# Designing a nanobody against a GIY-YIG domain-containing protein

The target is a GIY-YIG domain-containing protein from candidate division MSBL1.

Target sequence: MYYVYMLRLSDNSIYTGFTSDLEGRIKAHKSGRGSKYVKGRLPLKLVYVEKHKSRSEVMHRENQIKKWSKEKKEKLIQNQKPLKP

Starting nanobody, numbered sequentially along the chain: QVQLVESGGGSVQAGGSLRLSCAASGKIRGIFAMGWFRQAPGKEREGVAALEFVLGSTYYADSVKGRFTVSLDNAKNTVYLQMNSLKPEDTALYYCAAARALDWELLRPGNYDYWGQGTQVTVSA

Backbone model:
Amino acid sequence: MYYVYMLRLSDNSIYTGFTSDLEGRIKAHKSGRGSKYVKGRLPLKLVYVEKHKSRSEVMHRENQIKKWSKEKKEKLIQNQKPLKP
Amino acid sequence: QVQLVESGGGSVQAGGSLRLSCAASGKIRGIFAMGWFRQAPGKEREGVAALEFVLGSTYYADSVKGRFTVSLDNAKNTVYLQMNSLKPEDTALYYCAAARALDWELLRPGNYDYWGQGTQVTVSA
Repeated sequence: MYYVYMLRLSDNSIYTGFTSDLEGRIKAHKSGRGSKYVKGRLPLKLVYVEKHKSRSEVMHRENQIKKWSKEKKEKLIQNQKPLKP
Repeated sequence: QVQLVESGGGSVQAGGSLRLSCAASGKIRGIFAMGWFRQAPGKEREGVAALEFVLGSTYYADSVKGRFTVSLDNAKNTVYLQMNSLKPEDTALYYCAAARALDWELLRPGNYDYWGQGTQVTVSA
């Protein structure tokens, strides 16, 4: 299972990434071992998650989202799917 | 706006069981976690149990591990707290809370955006 995710950073910006290990990747970001951009803007909050079955799908989706305006990303966050354990 | 309504509180003898319910309604899209918190008179509000909805992980305070179980009925948007082997020290006002941001420190009250009004649990010796 692969994930596209969005982080709310300390400057209120949105960081988009993908991973096959969501908890591990977020722990790495929180400890400053993720990206320099995120490290400089801690603390973070995970505010969006999207599941994908294939690596190629998740990479394509993440590349699409990274080019979006902040407003478009904010609308996606607001319209996330209902609770689903 | 998310509304959280707790139910199932009451009085019970030590060793007994209770099941709390928290029904979520309103704009529940984007809720990543729900948790149970409690506050006894003169004490700080503390995290009891929580469930996050991305991976399905559950979290418990050490004082309740093995006695309490948190679960979700997704069809009813309702989270439960099954409380077994109750002790007088479990006496408190129990609150349901919900979060739009996921931080795996799920027992921290500051991570939660919405709160219920609480339901009283009283455990007599």

Every structure and binding outcome here is a computational prediction, and none comes from an assay.

## CDR1 and the CDR3 aromatic

What happens when the nanobody takes A33G and W104F together? A33 in CDR1 has no steady target contact, while W104 in CDR3 rests against the target's L22, E23, I26 and L46. The pair is predicted to be harmless, with no clear gain, and the starting nanobody remains the working design. F104 loses L46 but keeps the three helix residues, so a smaller ring seems able to cover this surface. Next door, the binder's D103 trades its salt bridge with target K30 for a backbone hydrogen bond.

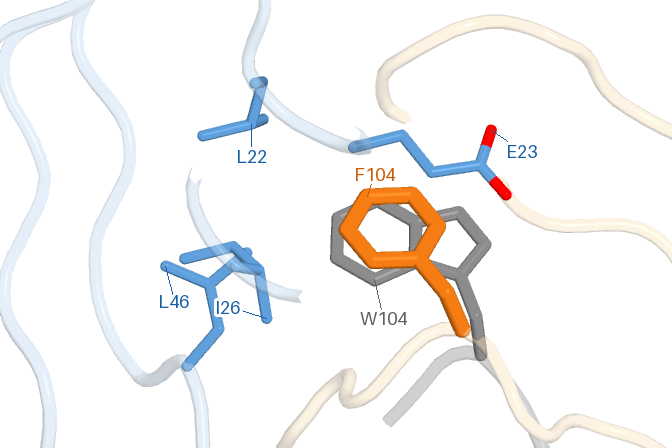
W104F beside target L22, E23, I26 and L46, with the old side chain gray, the new one orange and the target's residues blue. Dashes in these pictures mark polar contacts in a single prediction; the text counts only contacts that most of the models share.

How does the design respond to F32Q with L55Y? F32 lies against the target's V47, Y48, V49 and Q80, and L55 in CDR2 only grazes its Y3 and E23. Predicted binding is far weaker, and the mutant has no reliable placement on the target. A polar glutamine may suit this largely hydrophobic strand poorly, though the bulkier tyrosine could also be responsible.

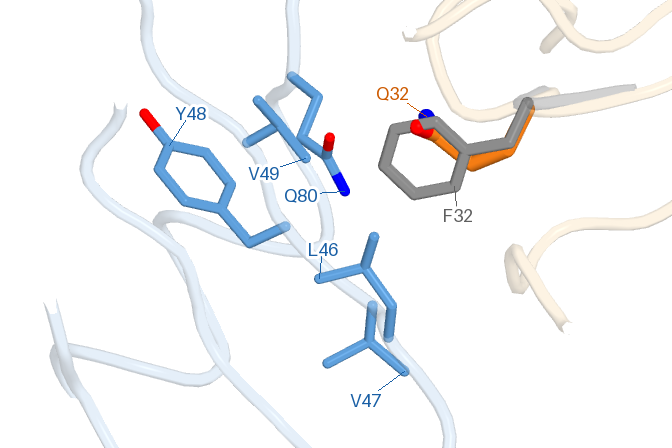
F32Q overlaid on the working design's pose, with target L46, V47, Y48, V49 and Q80.

What does G30H do by itself? This CDR1 glycine just brushes the target's Q80 and K81. The replacement is predicted to impair binding, and the docking becomes uncertain. There may be little room for a side chain, or the loop may need a backbone shape that glycine adopts most easily.

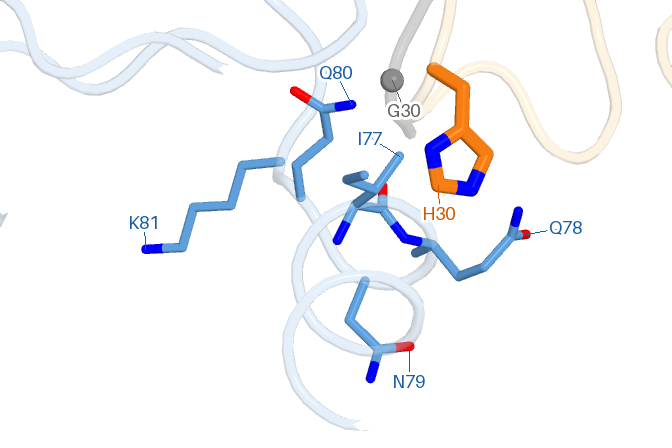
G30H beside the target stretch from I77 to K81.

## CDR3 along the target's strand

What comes of pairing A101S with L102H? In CDR3, A101 touches the target's K45, while L102 leans on its L46 and forms a backbone-to-backbone hydrogen bond with it. The result is a large predicted gain, and this mutant becomes the working design.

S101 now reaches V47 as well as K45. H102 keeps the backbone bond but gives up the packing against L46. Elsewhere in the binder, F32 picks up L46, and D103 adds packing and a backbone hydrogen bond to target K30. The loop may be seating better as a whole, but neither replacement can be credited alone.

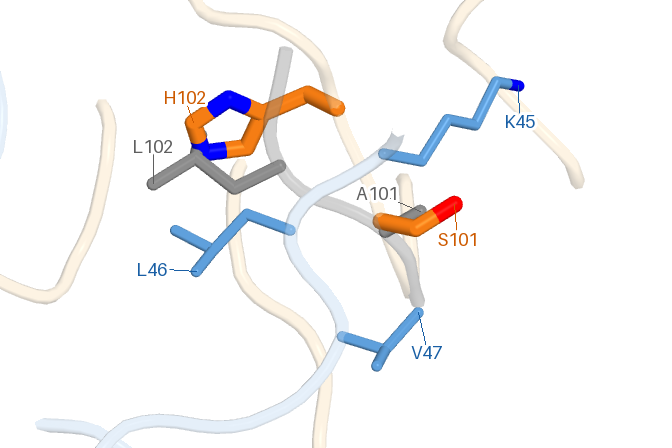
A101S and L102H along target K45, L46 and V47.

## Polar contacts around the target's helix

How do Y59D and D103E fare together? The binder's Y59, in CDR2, hydrogen bonds to target E23, and D103 holds K30 through packing and a backbone hydrogen bond. The mutant underperforms badly in silico and finds no dependable binding position. Aspartate would bring a negative charge toward E23, while glutamate keeps the charge at 103 but lengthens the side chain. Either could upset the fit.

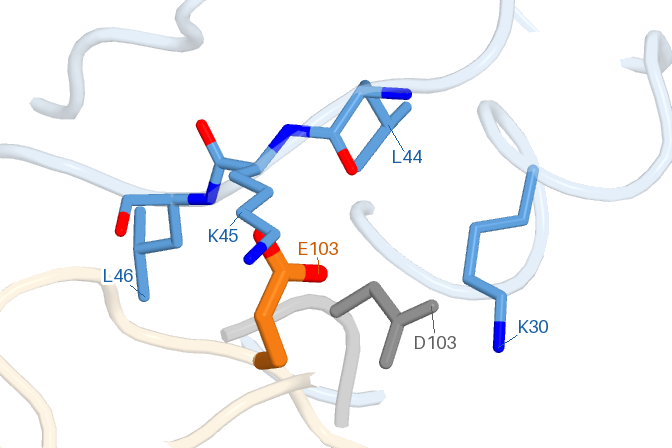
D103E superimposed on the working design's pose, near target K30, L44, K45 and L46.

What about Y59V combined with S101H? Y59 supplies the hydrogen bond to target E23, and S101 sits against the strand at K45 and V47. This pair is predicted to be very harmful, leaving the complex poorly defined. Valine's side chain cannot hydrogen bond, and a histidine ring may crowd the strand where alanine and serine both fit.

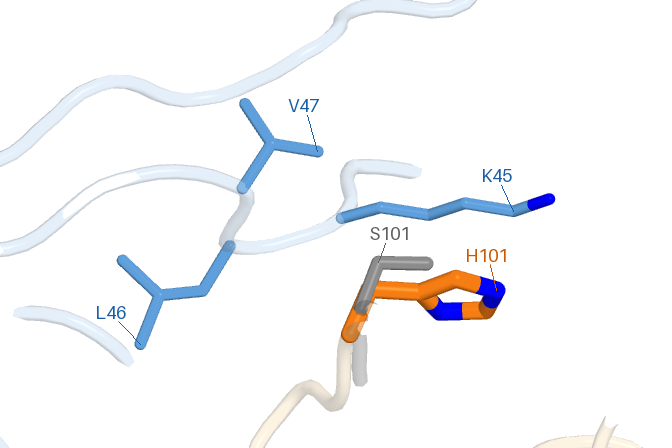
S101H next to target K45, L46 and V47.

Where do Y59R and E105W lead? They replace the tyrosine bonded to target E23 and a CDR3 glutamate that forms a salt bridge with target K30. They bring a large predicted loss, with no trustworthy model of the interface. Arginine could in principle pair with E23, but any such benefit is not enough here. Tryptophan removes a charge partner for K30, which may be part of the cost.

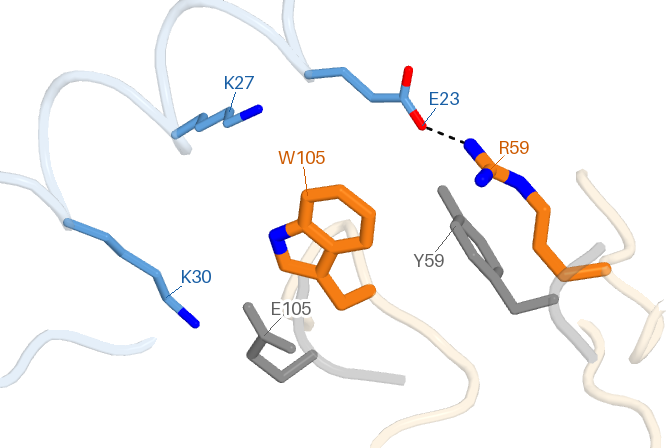
E105W and Y59R with target E23, K27 and K30.

And if E105W comes with G56Y? E105 is again the salt-bridge partner of target K30, while G56 in CDR2 makes only glancing contact with the target's P85. Predicted binding is much weaker, and the nanobody's placement is unresolved. The lost salt bridge is a suspect common to both E105W mutants, though each carries another substantial change, here a large ring in place of glycine.

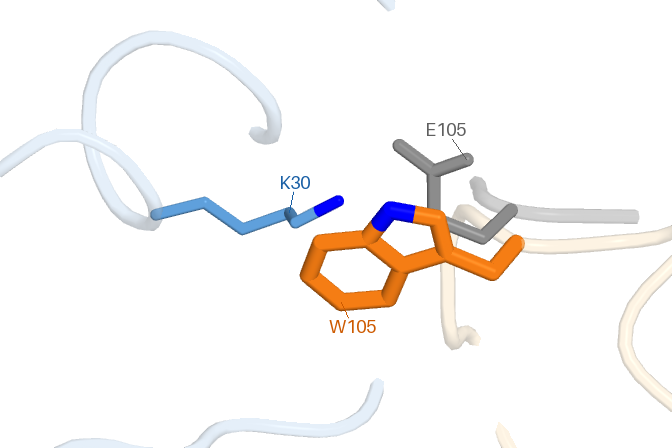
E105W mapped onto the working design's pose, beside target K30.

## CDR1, CDR2 and the target's C-terminal loop

What is the effect of F53W alone? F53 in CDR2 makes a hydrophobic contact with the target's L83. The replacement is predicted to impair binding severely, and no convincing complex emerges. Tryptophan is still aromatic, so its larger size or different shape is the likely difficulty.

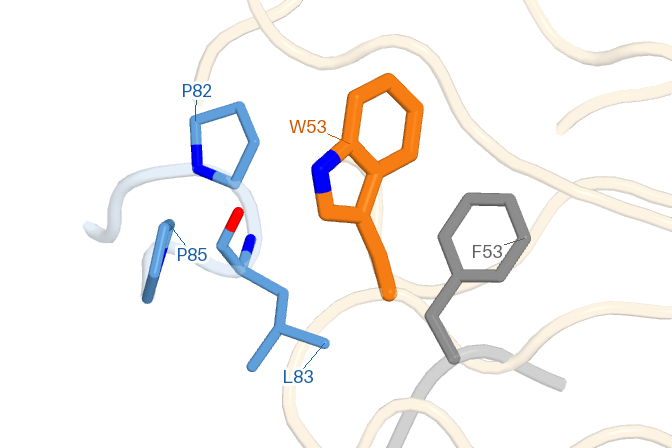
F53W near target P82, L83 and P85.

How does F32Y play out alongside R100N? By now the binder's F32 touches target L46, V47, Y48, V49, Q80 and L83, whereas R100 in CDR3 only skims L46 and V47. In silico the mutant falls far short of the working design, without a well-defined docking. Tyrosine's hydroxyl may be hard to accommodate in such nonpolar surroundings, or R100 may help shape CDR3 despite its slight contact.

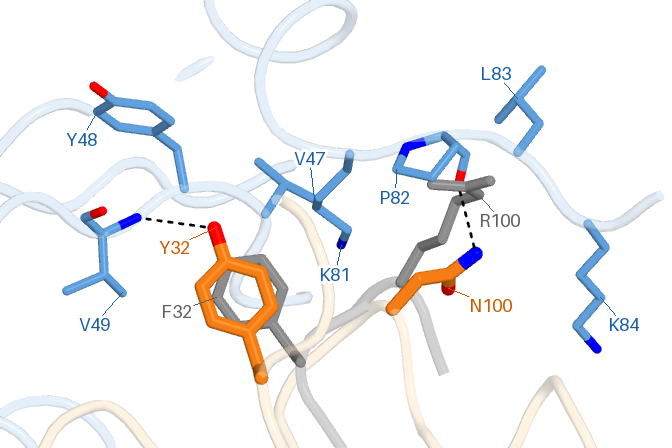
F32Y and R100N with target V47 to V49 and K81 to K84.

What does G30S make of the CDR1 glycine? G30 lies at the fringe of the target's Q80, K81 and P82. Predicted binding drops sharply, and the model cannot place the nanobody with confidence. Since small serine and larger histidine both cause losses, glycine's backbone freedom or complete lack of a side chain probably matters. Its faint contacts would not have revealed that.

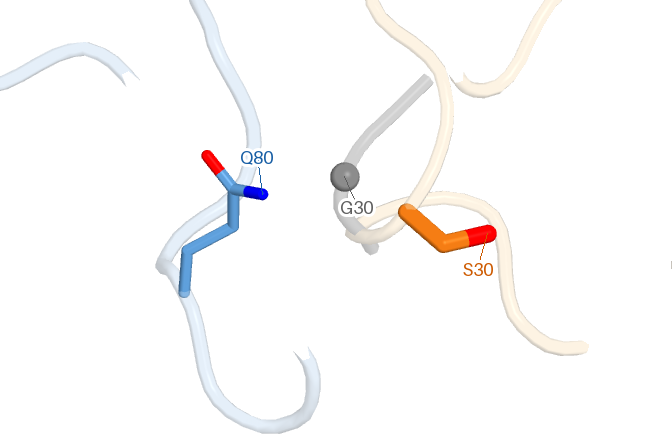
G30S overlaid on the working design's pose, next to target Q80.

## CDR2 at the helix and the loop

What does Y59V do on its own? It removes the tyrosine that hydrogen bonds to target E23. The mutant underperforms in silico, though less than it does with S101H. V59 has no lasting target contact. The binder's V54 gains a contact with target L83, while its G110 loses a backbone hydrogen bond to target K45. Tyrosine's reach and polar tip probably both count, which also fits the losses in the aspartate and arginine mutants.

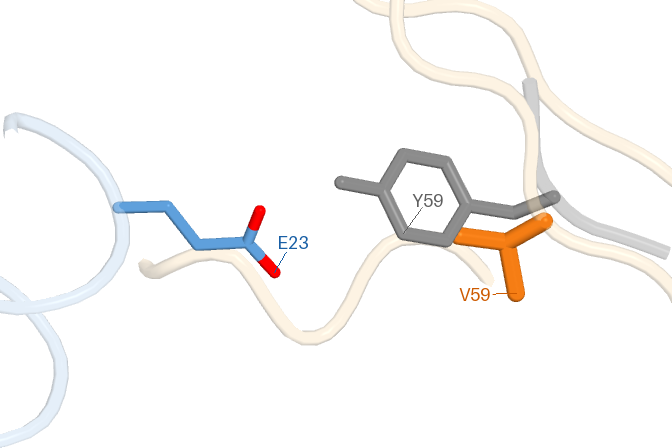
Y59V with target E23.

How do F53Q and N111R behave as a pair? F53 rests on target L83, and N111 in CDR3 has a marginal contact with target K45. The predicted loss is large, and the binding arrangement becomes unclear. Glutamine offers L83 a poorer hydrophobic partner, and arginine puts a positive charge near a lysine, so both are plausible causes.

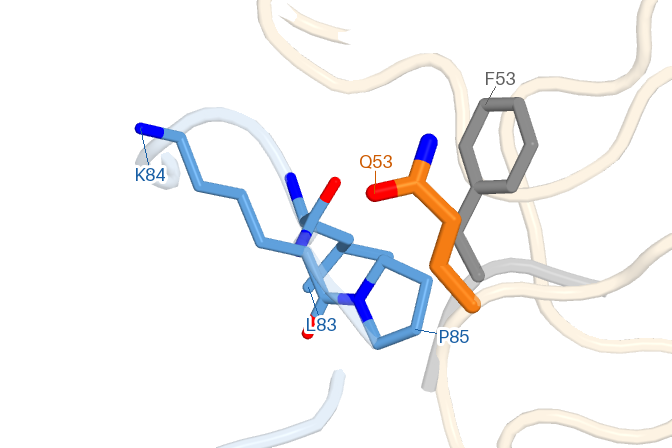
F53Q superimposed on the working design's pose, with target L83, K84 and P85.

## The hydrophobic core of the interface

What follows from F32M? The binder's phenylalanine spans the target strand from L46 to V49 and also reaches Q80 and L83. Methionine is predicted to improve binding, and it joins S101 and H102 in the working design.

M32 touches only L46 and V47 in this model, and the binder's G110 loses its backbone bond to target K45, so the contacts do not explain the gain. Perhaps a flexible nonpolar chain fits more comfortably than a rigid ring. That would be consistent with the poor showing of the mutants carrying polar glutamine or bulkier tyrosine.

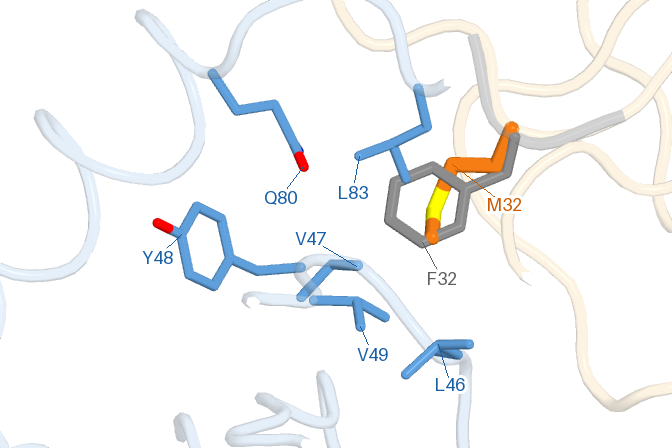
F32M against target L46 to V49, Q80 and L83.

What happens with F53Y plus S101D? F53 is the binder's contact with target L83, and S101 nestles against target K45 and V47. Together the replacements are predicted to be highly harmful, and no reliable pose is found. Aspartate might pair with K45, but it also brings a charge close to nonpolar V47. Tyrosine enlarges the side chain at 53 and makes it more polar. The two effects cannot be separated.

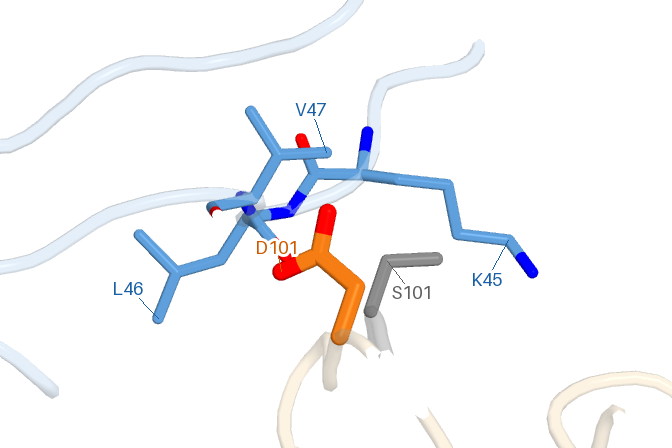
S101D placed on the working design's pose, alongside target K45, L46 and V47.

How does L55M work out with W104F? L55 now sits against the target's Y3. W104 covers target L22, E23, I26, K27 and L46 and hydrogen bonds to E23. This mutant outperforms the working design in silico, and both replacements carry forward.

M55 keeps Y3 and extends to L22. F104 gives up K27 and the hydrogen bond but retains the other packing, and the binder's Y59 now packs against E23. Methionine and phenylalanine may share the surface around L22 more neatly. W104F made no clear difference alongside A33G, but that was in a different background, so the gain cannot be assigned to M55 alone.

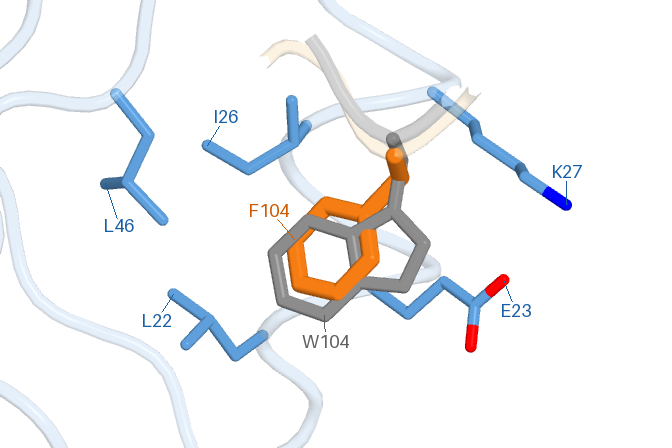
W104F among target L22, E23, I26, K27 and L46.

## Around target L46 and Y3

What does H102I change? The binder's H102 engages target L46 through a backbone-to-backbone hydrogen bond. Predicted binding is weaker with isoleucine. I102 keeps that bond and adds packing against L46, so the contacts give no obvious reason for the loss. As with the original leucine, a hydrophobic side chain touching L46 appears to offer no advantage over histidine.

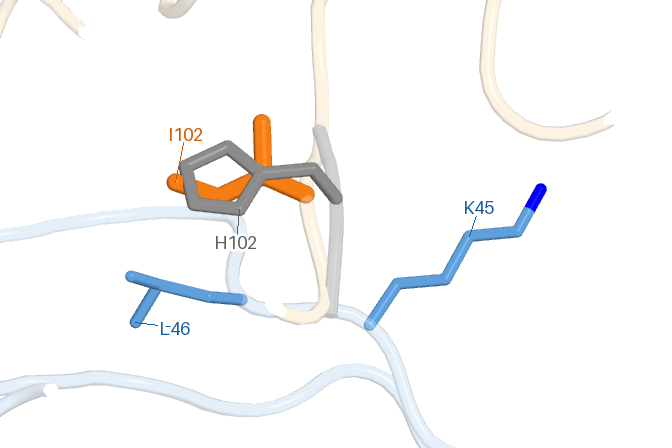
H102I beside target K45 and L46.

What is the result of M55V with H102W? M55 bridges the target's Y3 and L22, while H102 makes the backbone bond to its L46. The combination is a large predicted loss.

The shorter V55 keeps Y3 but no longer reaches L22, and W102 retains the backbone bond while packing against L46. The binder's G30 gains a backbone bond with target Q80, but M32 loses a contact it had acquired with L83, and Y59 stops packing against E23. Reduced reach at 55 and extra bulk at 102 may both shift the fit.

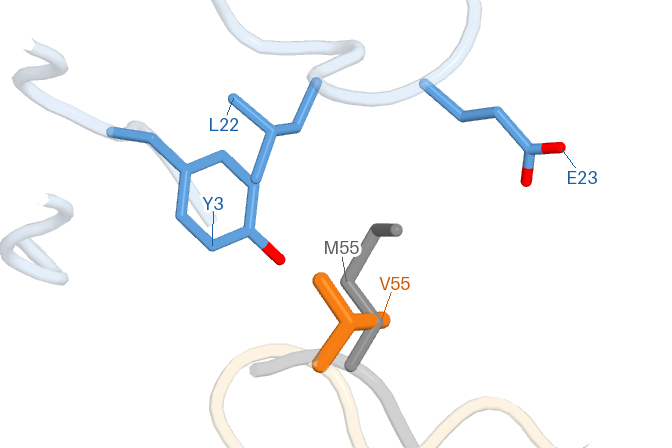
M55V near target Y3, L22 and E23.

## What this target wants from a binder

The best design carries F32M, L55M, A101S, L102H and W104F. Its predicted binding is far stronger than the starting nanobody's, and its interface is modelled with confidence.

Final sequence: QVQLVESGGGSVQAGGSLRLSCAASGKIRGIMAMGWFRQAPGKEREGVAALEFVMGSTYYADSVKGRFTVSLDNAKNTVYLQMNSLKPEDTALYYCAAARSHDFELLRPGNYDYWGQGTQVTVSA

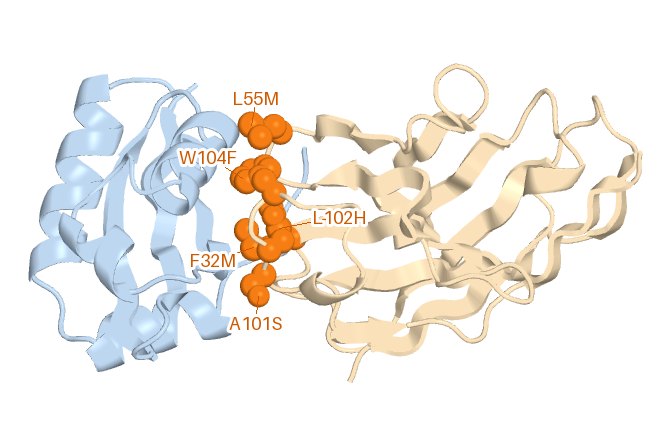
The whole final complex, with the target pale blue, the binder pale orange and the side chains that differ from the start as orange spheres.

The predictions favor nonpolar side chains of the right size and shape at the core. Flexible M32 covers the target's L46, V47, V49 and L83, and F53 also rests on L83. V54 and M55 meet target Y3 and L22, while F104 lies across L22, E23, I26 and L46.

Along the target's strand, they favor a small, uncharged residue at binder position 101 and histidine at 102, whose backbone bonds to L46. On the helix, they favor Y59 hydrogen bonding to target E23, with acidic D103 and E105 pairing with target K30. The evidence for those two acidic residues comes from modelled contacts and paired replacements.

The clearest things to avoid, each predicted to be harmful alone, are serine or histidine in place of the binder's G30, tryptophan at 53, valine at 59 and isoleucine at 102. Paired replacements also caution against polar side chains at 32 and 53, bulk or charge at 101, and giving up the charge at 105. Extra contacts are an unreliable guide on this target: F32M is predicted to help while touching less of it, and H102I to hurt while touching more.